Substitutions in a minibinder against a bacterial four helix bundle protein

Target, a bacterial four helix bundle protein: MRLANGIYDFTEKHKKVLSYSLRDQIERAALSVSNNVAEGFERGTTNELLMFIYIARGSAGEVRSMLCFIERRKGFDHFKAQNLDLKSIAEICSRQLRGRAEHLQNSDIKGQRHLNEKSRQQYET

Starting binder: MSREELEEDAAILEAAIFIANNKIELFEKYEKKYEEKKKRGEGNPEEVKEALEILEELKELFEALKRIAVSYYNGVQEELQ

The predicted pose of the binder on its target:
Amino acid sequence: MRLANGIYDFTEKHKKVLSYSLRDQIERAALSVSNNVAEGFERGTTNELLMFIYIARGSAGEVRSMLCFIERRKGFDHFKAQNLDLKSIAEICSRQLRGRAEHLQNSDIKGQRHLNEKSRQQYET
Amino acid sequence: MSREELEEDAAILEAAIFIANNKIELFEKYEKKYEEKKKRGEGNPEEVKEALEILEELKELFEALKRIAVSYYNGVQEELQ
Repeated sequence: MRLANGIYDFTEKHKKVLSYSLRDQIERAALSVSNNVAEGFERGTTNELLMFIYIARGSAGEVRSMLCFIERRKGFDHFKAQNLDLKSIAEICSRQLRGRAEHLQNSDIKGQRHLNEKSRQQYET
Repeated sequence: MSREELEEDAAILEAAIFIANNKIELFEKYEKKYEEKKKRGEGNPEEVKEALEILEELKELFEALKRIAVSYYNGVQEELQ
């Protein structure tokens, strides 16, 4: 069962309470992981780690998006510090994962070079 | 806060909890896959180790989101009484 199917059932269930704009934003946040997996497949990569890092980037973005929704509600002002801390952690996580993805994309092009570098390390020391 | 505002807040928090639960479940499925790869010696060992470390970090991130959302949700439900 995919998260994407479950989130549409959820937002439909709450459609009398949630505005269209808010439902759309919640759905977009939930779909970001699926989009990152699709991007990995569209590039034709077989590197499982790179595909997983795309999933991880989307997931960190979802945390940030949900915290943005929560922090705008007046009823949550006394939890603002906790939200800011977690939002900062999610932003750092997303930035680091972006850097890992970019590095692995270069390494995927150089996939055989990783094996060669390990072999060279054995001989050089 | 009006009853309508409290009900909207509760729905937003339910969405956050629902998403967090589904993501933690997804990461647990990936953890099982990579743990099996580790046991079988399949794949690049450094990549398997990195994937497992990222999965643990992501689970902690969504568990923290869930704890915040549950805490707010309980407060909203007390006000709806």

All structures and effects on binding here are a prediction model's presumably reasonable guesses, and none has been measured.

Variant 1. Q: Binder Ala15 touches target Phe10 and Ile26, while binder Glu57 has no steady partner. What does p.Ala15Trp + p.Glu57Ile do? A: Computed binding goes up greatly, and this becomes the parent. Trp15 adds target Met66 and Phe69, and Ile57 lies against target Cys93, Gln96, Leu97 and Arg100. Both probably bury nonpolar surface, so neither earns sole credit.

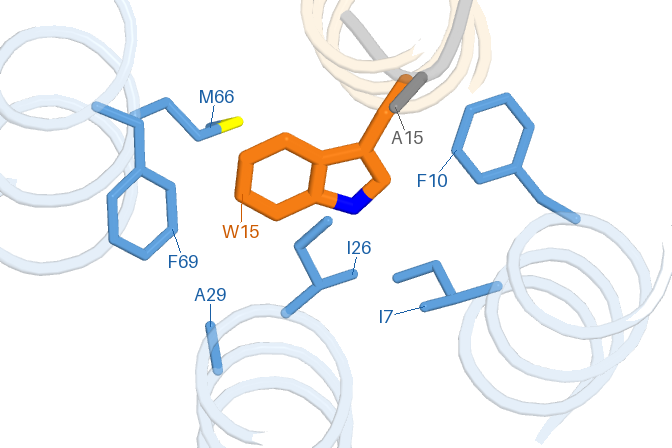
Binder p.Ala15Trp (old side chain gray, new orange) with target Phe10, Ile26, Met66 and Phe69 (blue). Throughout, dashed lines are the polar contacts of just the one model drawn; the text follows the consensus of the predictions, so the two can differ.

Variant 2. Q: Binder Trp15 meets target Phe10, Ile26, Met66 and Phe69, and binder Lys37 pairs with target Glu48. How does p.Trp15Ala + p.Lys37Arg fare? A: It is predicted to bind more weakly. Arg37 keeps the salt bridge, so Ala15's loss of Met66 and Phe69 is the likelier cause.

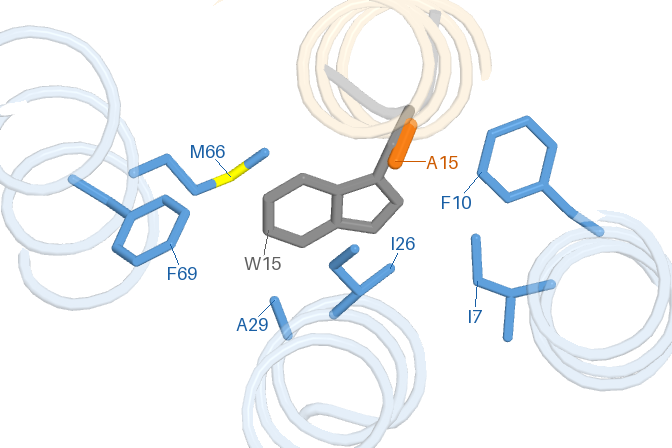
Binder p.Trp15Ala with target Phe10, Ile26, Met66 and Phe69.

Variant 3. Q: Binder Glu14 touches target Phe10 and hydrogen-bonds to His14; binder Tyr72 rests against target Arg73, Gly75, Phe76 and Phe79. What follows from p.Glu14Gly + p.Tyr72Asp? A: Computed binding goes down sharply, and the binder cannot be placed reliably. Glycine may loosen the first helix, and aspartate probably suits the aromatic patch poorly.

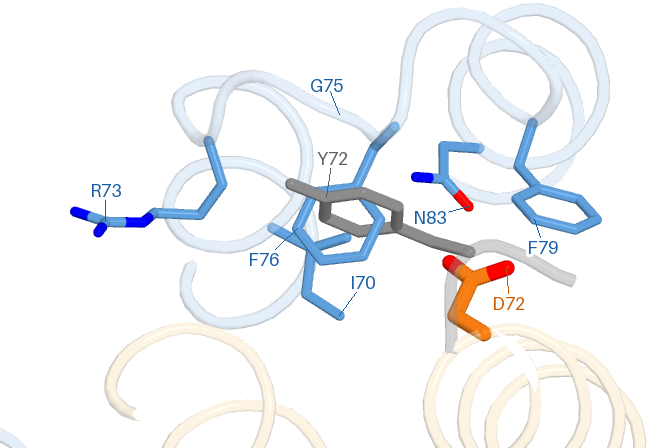
Binder p.Tyr72Asp with target Arg73, Phe76 and Phe79.

Variant 4. Q: Binder Glu7 grazes target Val17, and binder Tyr72 lies on that aromatic patch, hydrogen-bonding to the backbone of target Phe76. What about p.Glu7Leu + p.Tyr72Arg? A: This is a far poorer predicted binder, again with no dependable arrangement. Losing the tyrosine ring is the shared suspect, though neither variant isolates it.

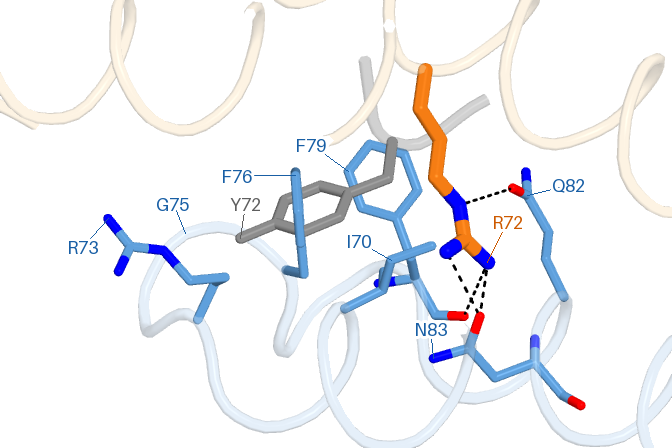
Binder p.Tyr72Arg with target Arg73, Phe76 and Phe79.

Variant 5. Q: Binder Glu47 makes no lasting target contact. Does p.Glu47Lys matter? A: The variant is predicted to bind far worse. Lys47 gains target Leu49 and a salt bridge to Asp108, while binder Ala64 and Leu65 lose target Ala90 and Val63, respectively. The local contacts do not explain the drop.

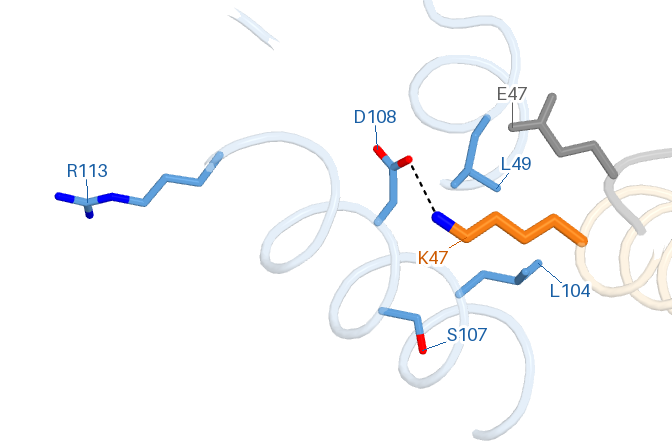
Binder p.Glu47Lys with target Leu49 and Asp108.

Variant 6. Q: Binder Ile19 sits against target Ile7 and Met66. What comes of p.Ile19Phe? A: Computed binding goes down steeply. Phe19 keeps Met66 but trades Ile7 for target Leu3 and Glu62, and binder Trp15 loses target Phe69. The ring may be too bulky to leave its neighbours seated.

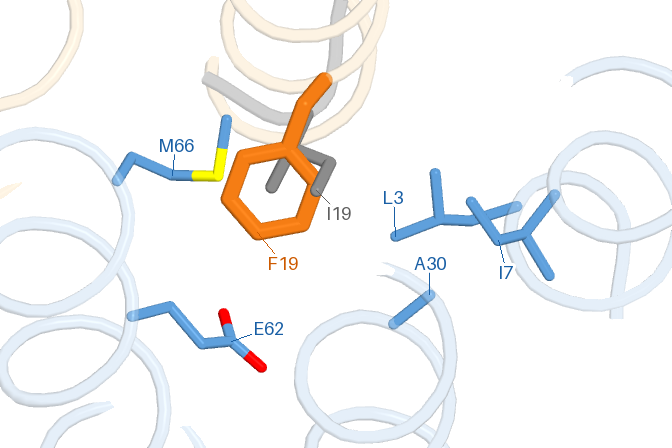
Binder p.Ile19Phe with target Leu3, Ile7, Glu62 and Met66.

Variant 7. Q: Binder Glu53 forms a salt bridge with target Arg100. What is the effect of p.Glu53Ala? A: The design is predicted to bind much more weakly. Ala53 has no steady partner, and although other contacts also rearrange, the missing charge pair is the simplest explanation.

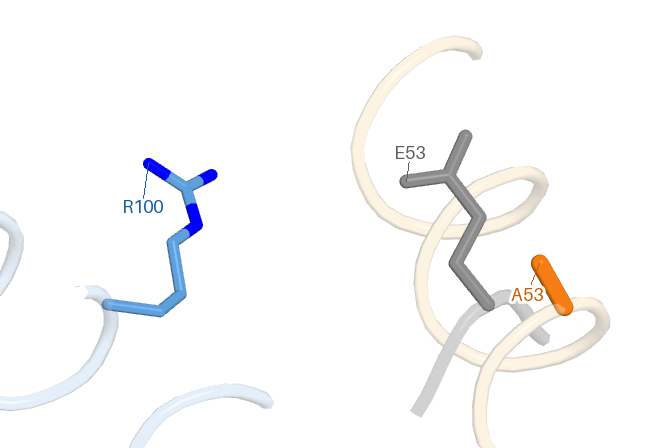
Binder p.Glu53Ala with target Arg100.

Variant 8. Q: Binder Ala11 touches target His14 and Leu18, and binder Glu14 hydrogen-bonds to that histidine. How does p.Ala11Val + p.Glu14Met compare? A: It is a much poorer predicted binder. Val11 adds target Phe10 and Val17, while Met14 touches Phe10 and His14 without the hydrogen bond. Crowding, the lost bond or both could be responsible.

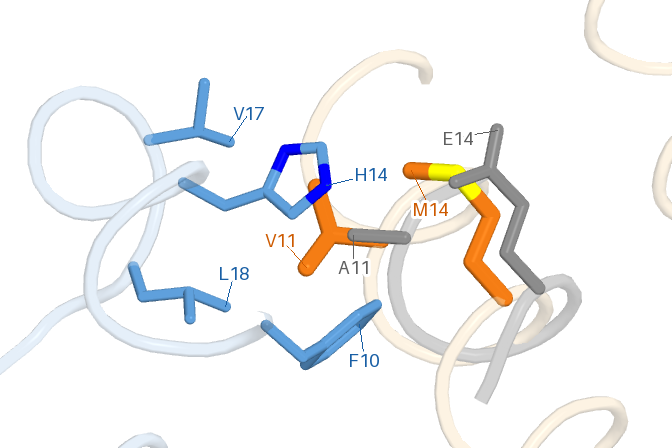
Binder p.Ala11Val + p.Glu14Met with target Phe10, His14, Val17 and Leu18.

Variant 9. Q: Binder Ile57 contacts target Cys93, Gln96, Leu97 and Arg100, and binder Leu58 shares Leu97. What happens with p.Ile57Tyr + p.Leu58Ile? A: Computed binding goes far down. Tyr57 retains only Cys93, and Ile58 moves to target Ala60. Neither now covers Leu97, suggesting that the new shapes fit this surface less well.

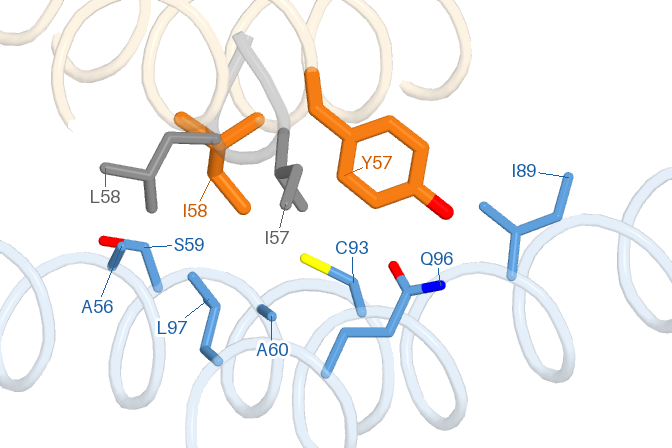
Binder p.Ile57Tyr + p.Leu58Ile with target Ala60, Cys93, Gln96 and Leu97.

Variant 10. Q: Binder Leu61 lies against target Val63, Ala90 and Cys93. What does p.Leu61Glu bring? A: It is predicted to bind more tightly and becomes the parent. Glu61 touches target Ala90, Cys93 and Ser94 and forms a salt bridge with Arg64, and the binder shifts on the target. That charge pair probably makes glutamate welcome at a seemingly nonpolar site.

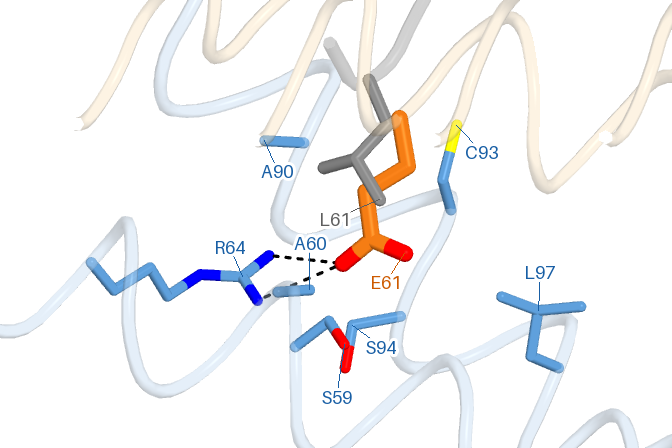
Binder p.Leu61Glu with target Arg64, Ala90, Cys93 and Ser94.

Variant 11. Q: Binder Glu8 and Glu61 pair with target Arg73 and Arg64, respectively; binder Leu26 brushes target Phe52, and binder Ile54 meets target Ile53. What results from p.Glu8Asp + p.Leu26Phe + p.Ile54Val + p.Glu61Ala? A: The variant is predicted to bind much worse. The binder shifts again, Asp8, Phe26 and Val54 only skim the target, and Ala61 keeps just target Cys93. The lost salt bridges plausibly contribute, but the causes cannot be separated.

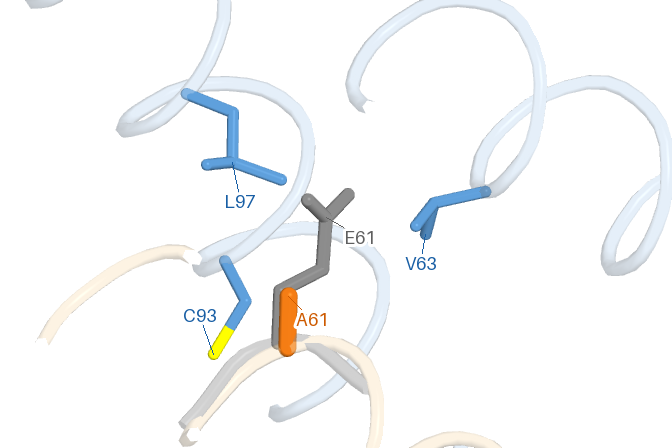
Binder p.Glu61Ala, with the old binder laid onto the new pose, near target Val63, Cys93 and Leu97.

Variant 12. Q: Binder Lys33 has a salt bridge to target Glu42. How does p.Lys33Arg do? A: Computed binding is about the same, and the parent stays. Arg33 holds no steady contact, which suggests that this bridge contributes little here.

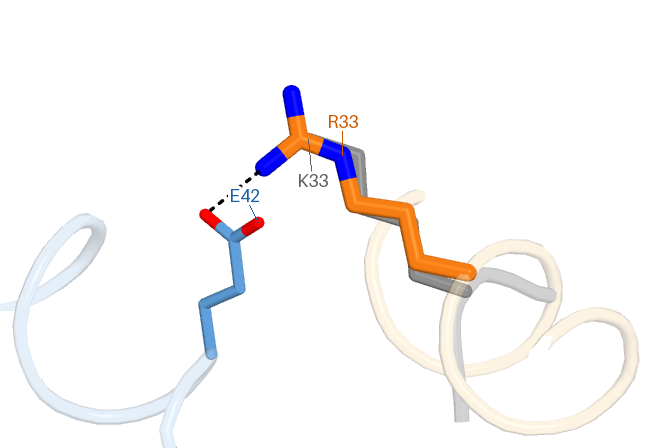
Binder p.Lys33Arg with target Glu42.

Variant 13. Q: Binder Glu47 now grazes target Gly44, Thr45 and Leu49. What does p.Glu47Lys do in this parent? A: Predicted binding is essentially unchanged, so the parent is retained. Lys47 hydrogen-bonds to target Thr46. The contrast with variant 5 probably reflects different surroundings after the binder's shift.

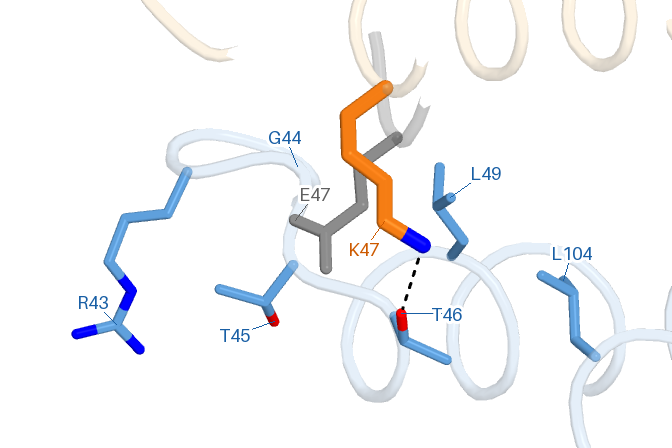
Binder p.Glu47Lys with target Gly44, Thr45, Thr46 and Leu49.

Variant 14. Q: Binder Asp9 touches target Ile70 and pairs with Arg73, while binder Ala11 meets target Phe10. What about p.Asp9Ala + p.Ala11Val? A: A far poorer predicted binder results. Ala9 scarcely reaches Ile70, and Val11 adds target His14 and Leu18. The lost salt bridge is a likely cause, though Val11 also appears in variant 8 and may share the blame.

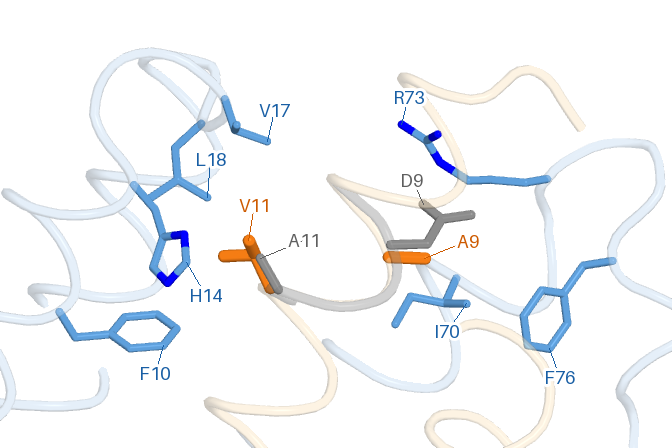
Binder p.Asp9Ala + p.Ala11Val with target Phe10, His14, Ile70 and Arg73.

Variant 15. Q: Binder Ile19 touches target Val63 and Met66, binder Glu50 and Glu53 pair with target Arg100, and binder Arg67 meets target Leu86. How does p.Ile19Leu + p.Glu50Tyr + p.Glu53Trp + p.Arg67Met fare? A: Computed binding goes down. Leu19 loses Met66, and Met67 keeps Leu86. Tyr50 and Trp53 lie against Arg100, the tyrosine hydrogen-bonding to its backbone, which may not make up for the salt bridges.

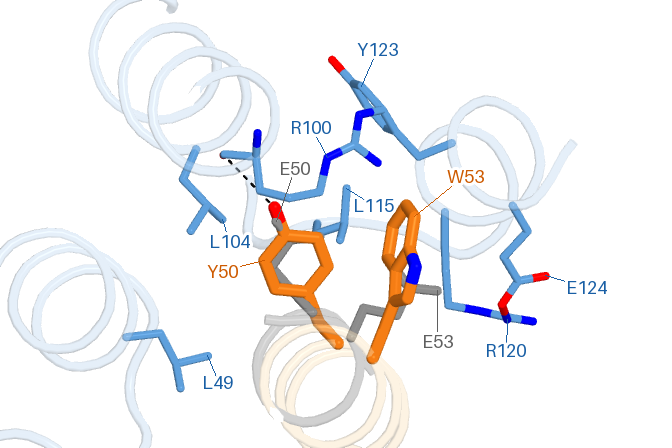
Binder p.Glu50Tyr + p.Glu53Trp with target Arg100, Leu104 and Tyr123.

Variant 16. Q: Binder Trp15 touches target Leu3, Ile7 and Met66, and binder Phe18 shares Leu3. Binder Lys33 pairs with target Glu42, and binder Glu47 skims target Gly44, Thr45 and Leu49. What follows from p.Trp15Ala + p.Phe18Ile + p.Lys33Arg + p.Glu47Lys? A: It is predicted to bind better and is kept. Ala15 meets target Phe10 and Ile26, Ile18 joins it on Phe10, Arg33 pairs with Glu42, and Lys47 hydrogen-bonds to target Thr46. The last two substitutions are neutral singly, so smaller residues at 15 and 18 may let the shifted helix settle, though no variant isolates this.

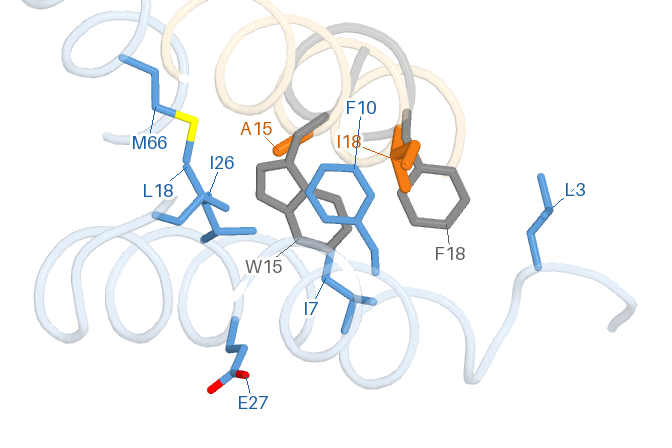
Binder p.Trp15Ala + p.Phe18Ile with target Leu3, Phe10, Ile26 and Met66.

Variant 16 is the best overall and a far better predicted binder than the start, carrying p.Phe18Ile + p.Lys33Arg + p.Glu47Lys + p.Glu57Ile + p.Leu61Glu, with alanine restored at 15.

Final binder: MSREELEEDAAILEAAIIIANNKIELFEKYEKRYEEKKKRGEGNPEKVKEALEILEILKEEFEALKRIAVSYYNGVQEELQ

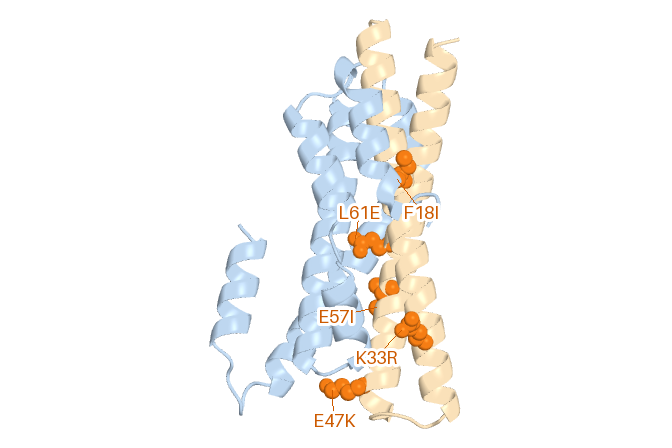
The final complex, with the target pale blue, the binder pale orange and side chains that differ from the start as orange spheres.

The predictions favor a binder whose two helices combine fitted nonpolar side chains with acids facing the target's arginines. The clearest cases are binder Glu61 opposite target Arg64 and binder Glu53 opposite target Arg100; binder Asp9 opposite target Arg73 has less direct support. They also favor binder Ile19 against target Met66, binder Ile57 against target Cys93 and Leu97, and binder Tyr72 among target Phe76 and Phe79. Near target Phe10 and His14, the preferred binder combination is Ala11, Glu14, Ala15 and Ile18.

They disfavor removing those acids or placing phenylalanine at binder position 19 and, judging only from combined substitutions, valine at 11, tyrosine at 57 or a charge at 72. Preferences at binder positions 15 and 47 appear to depend on how the binder sits, so they deserve another look whenever it moves.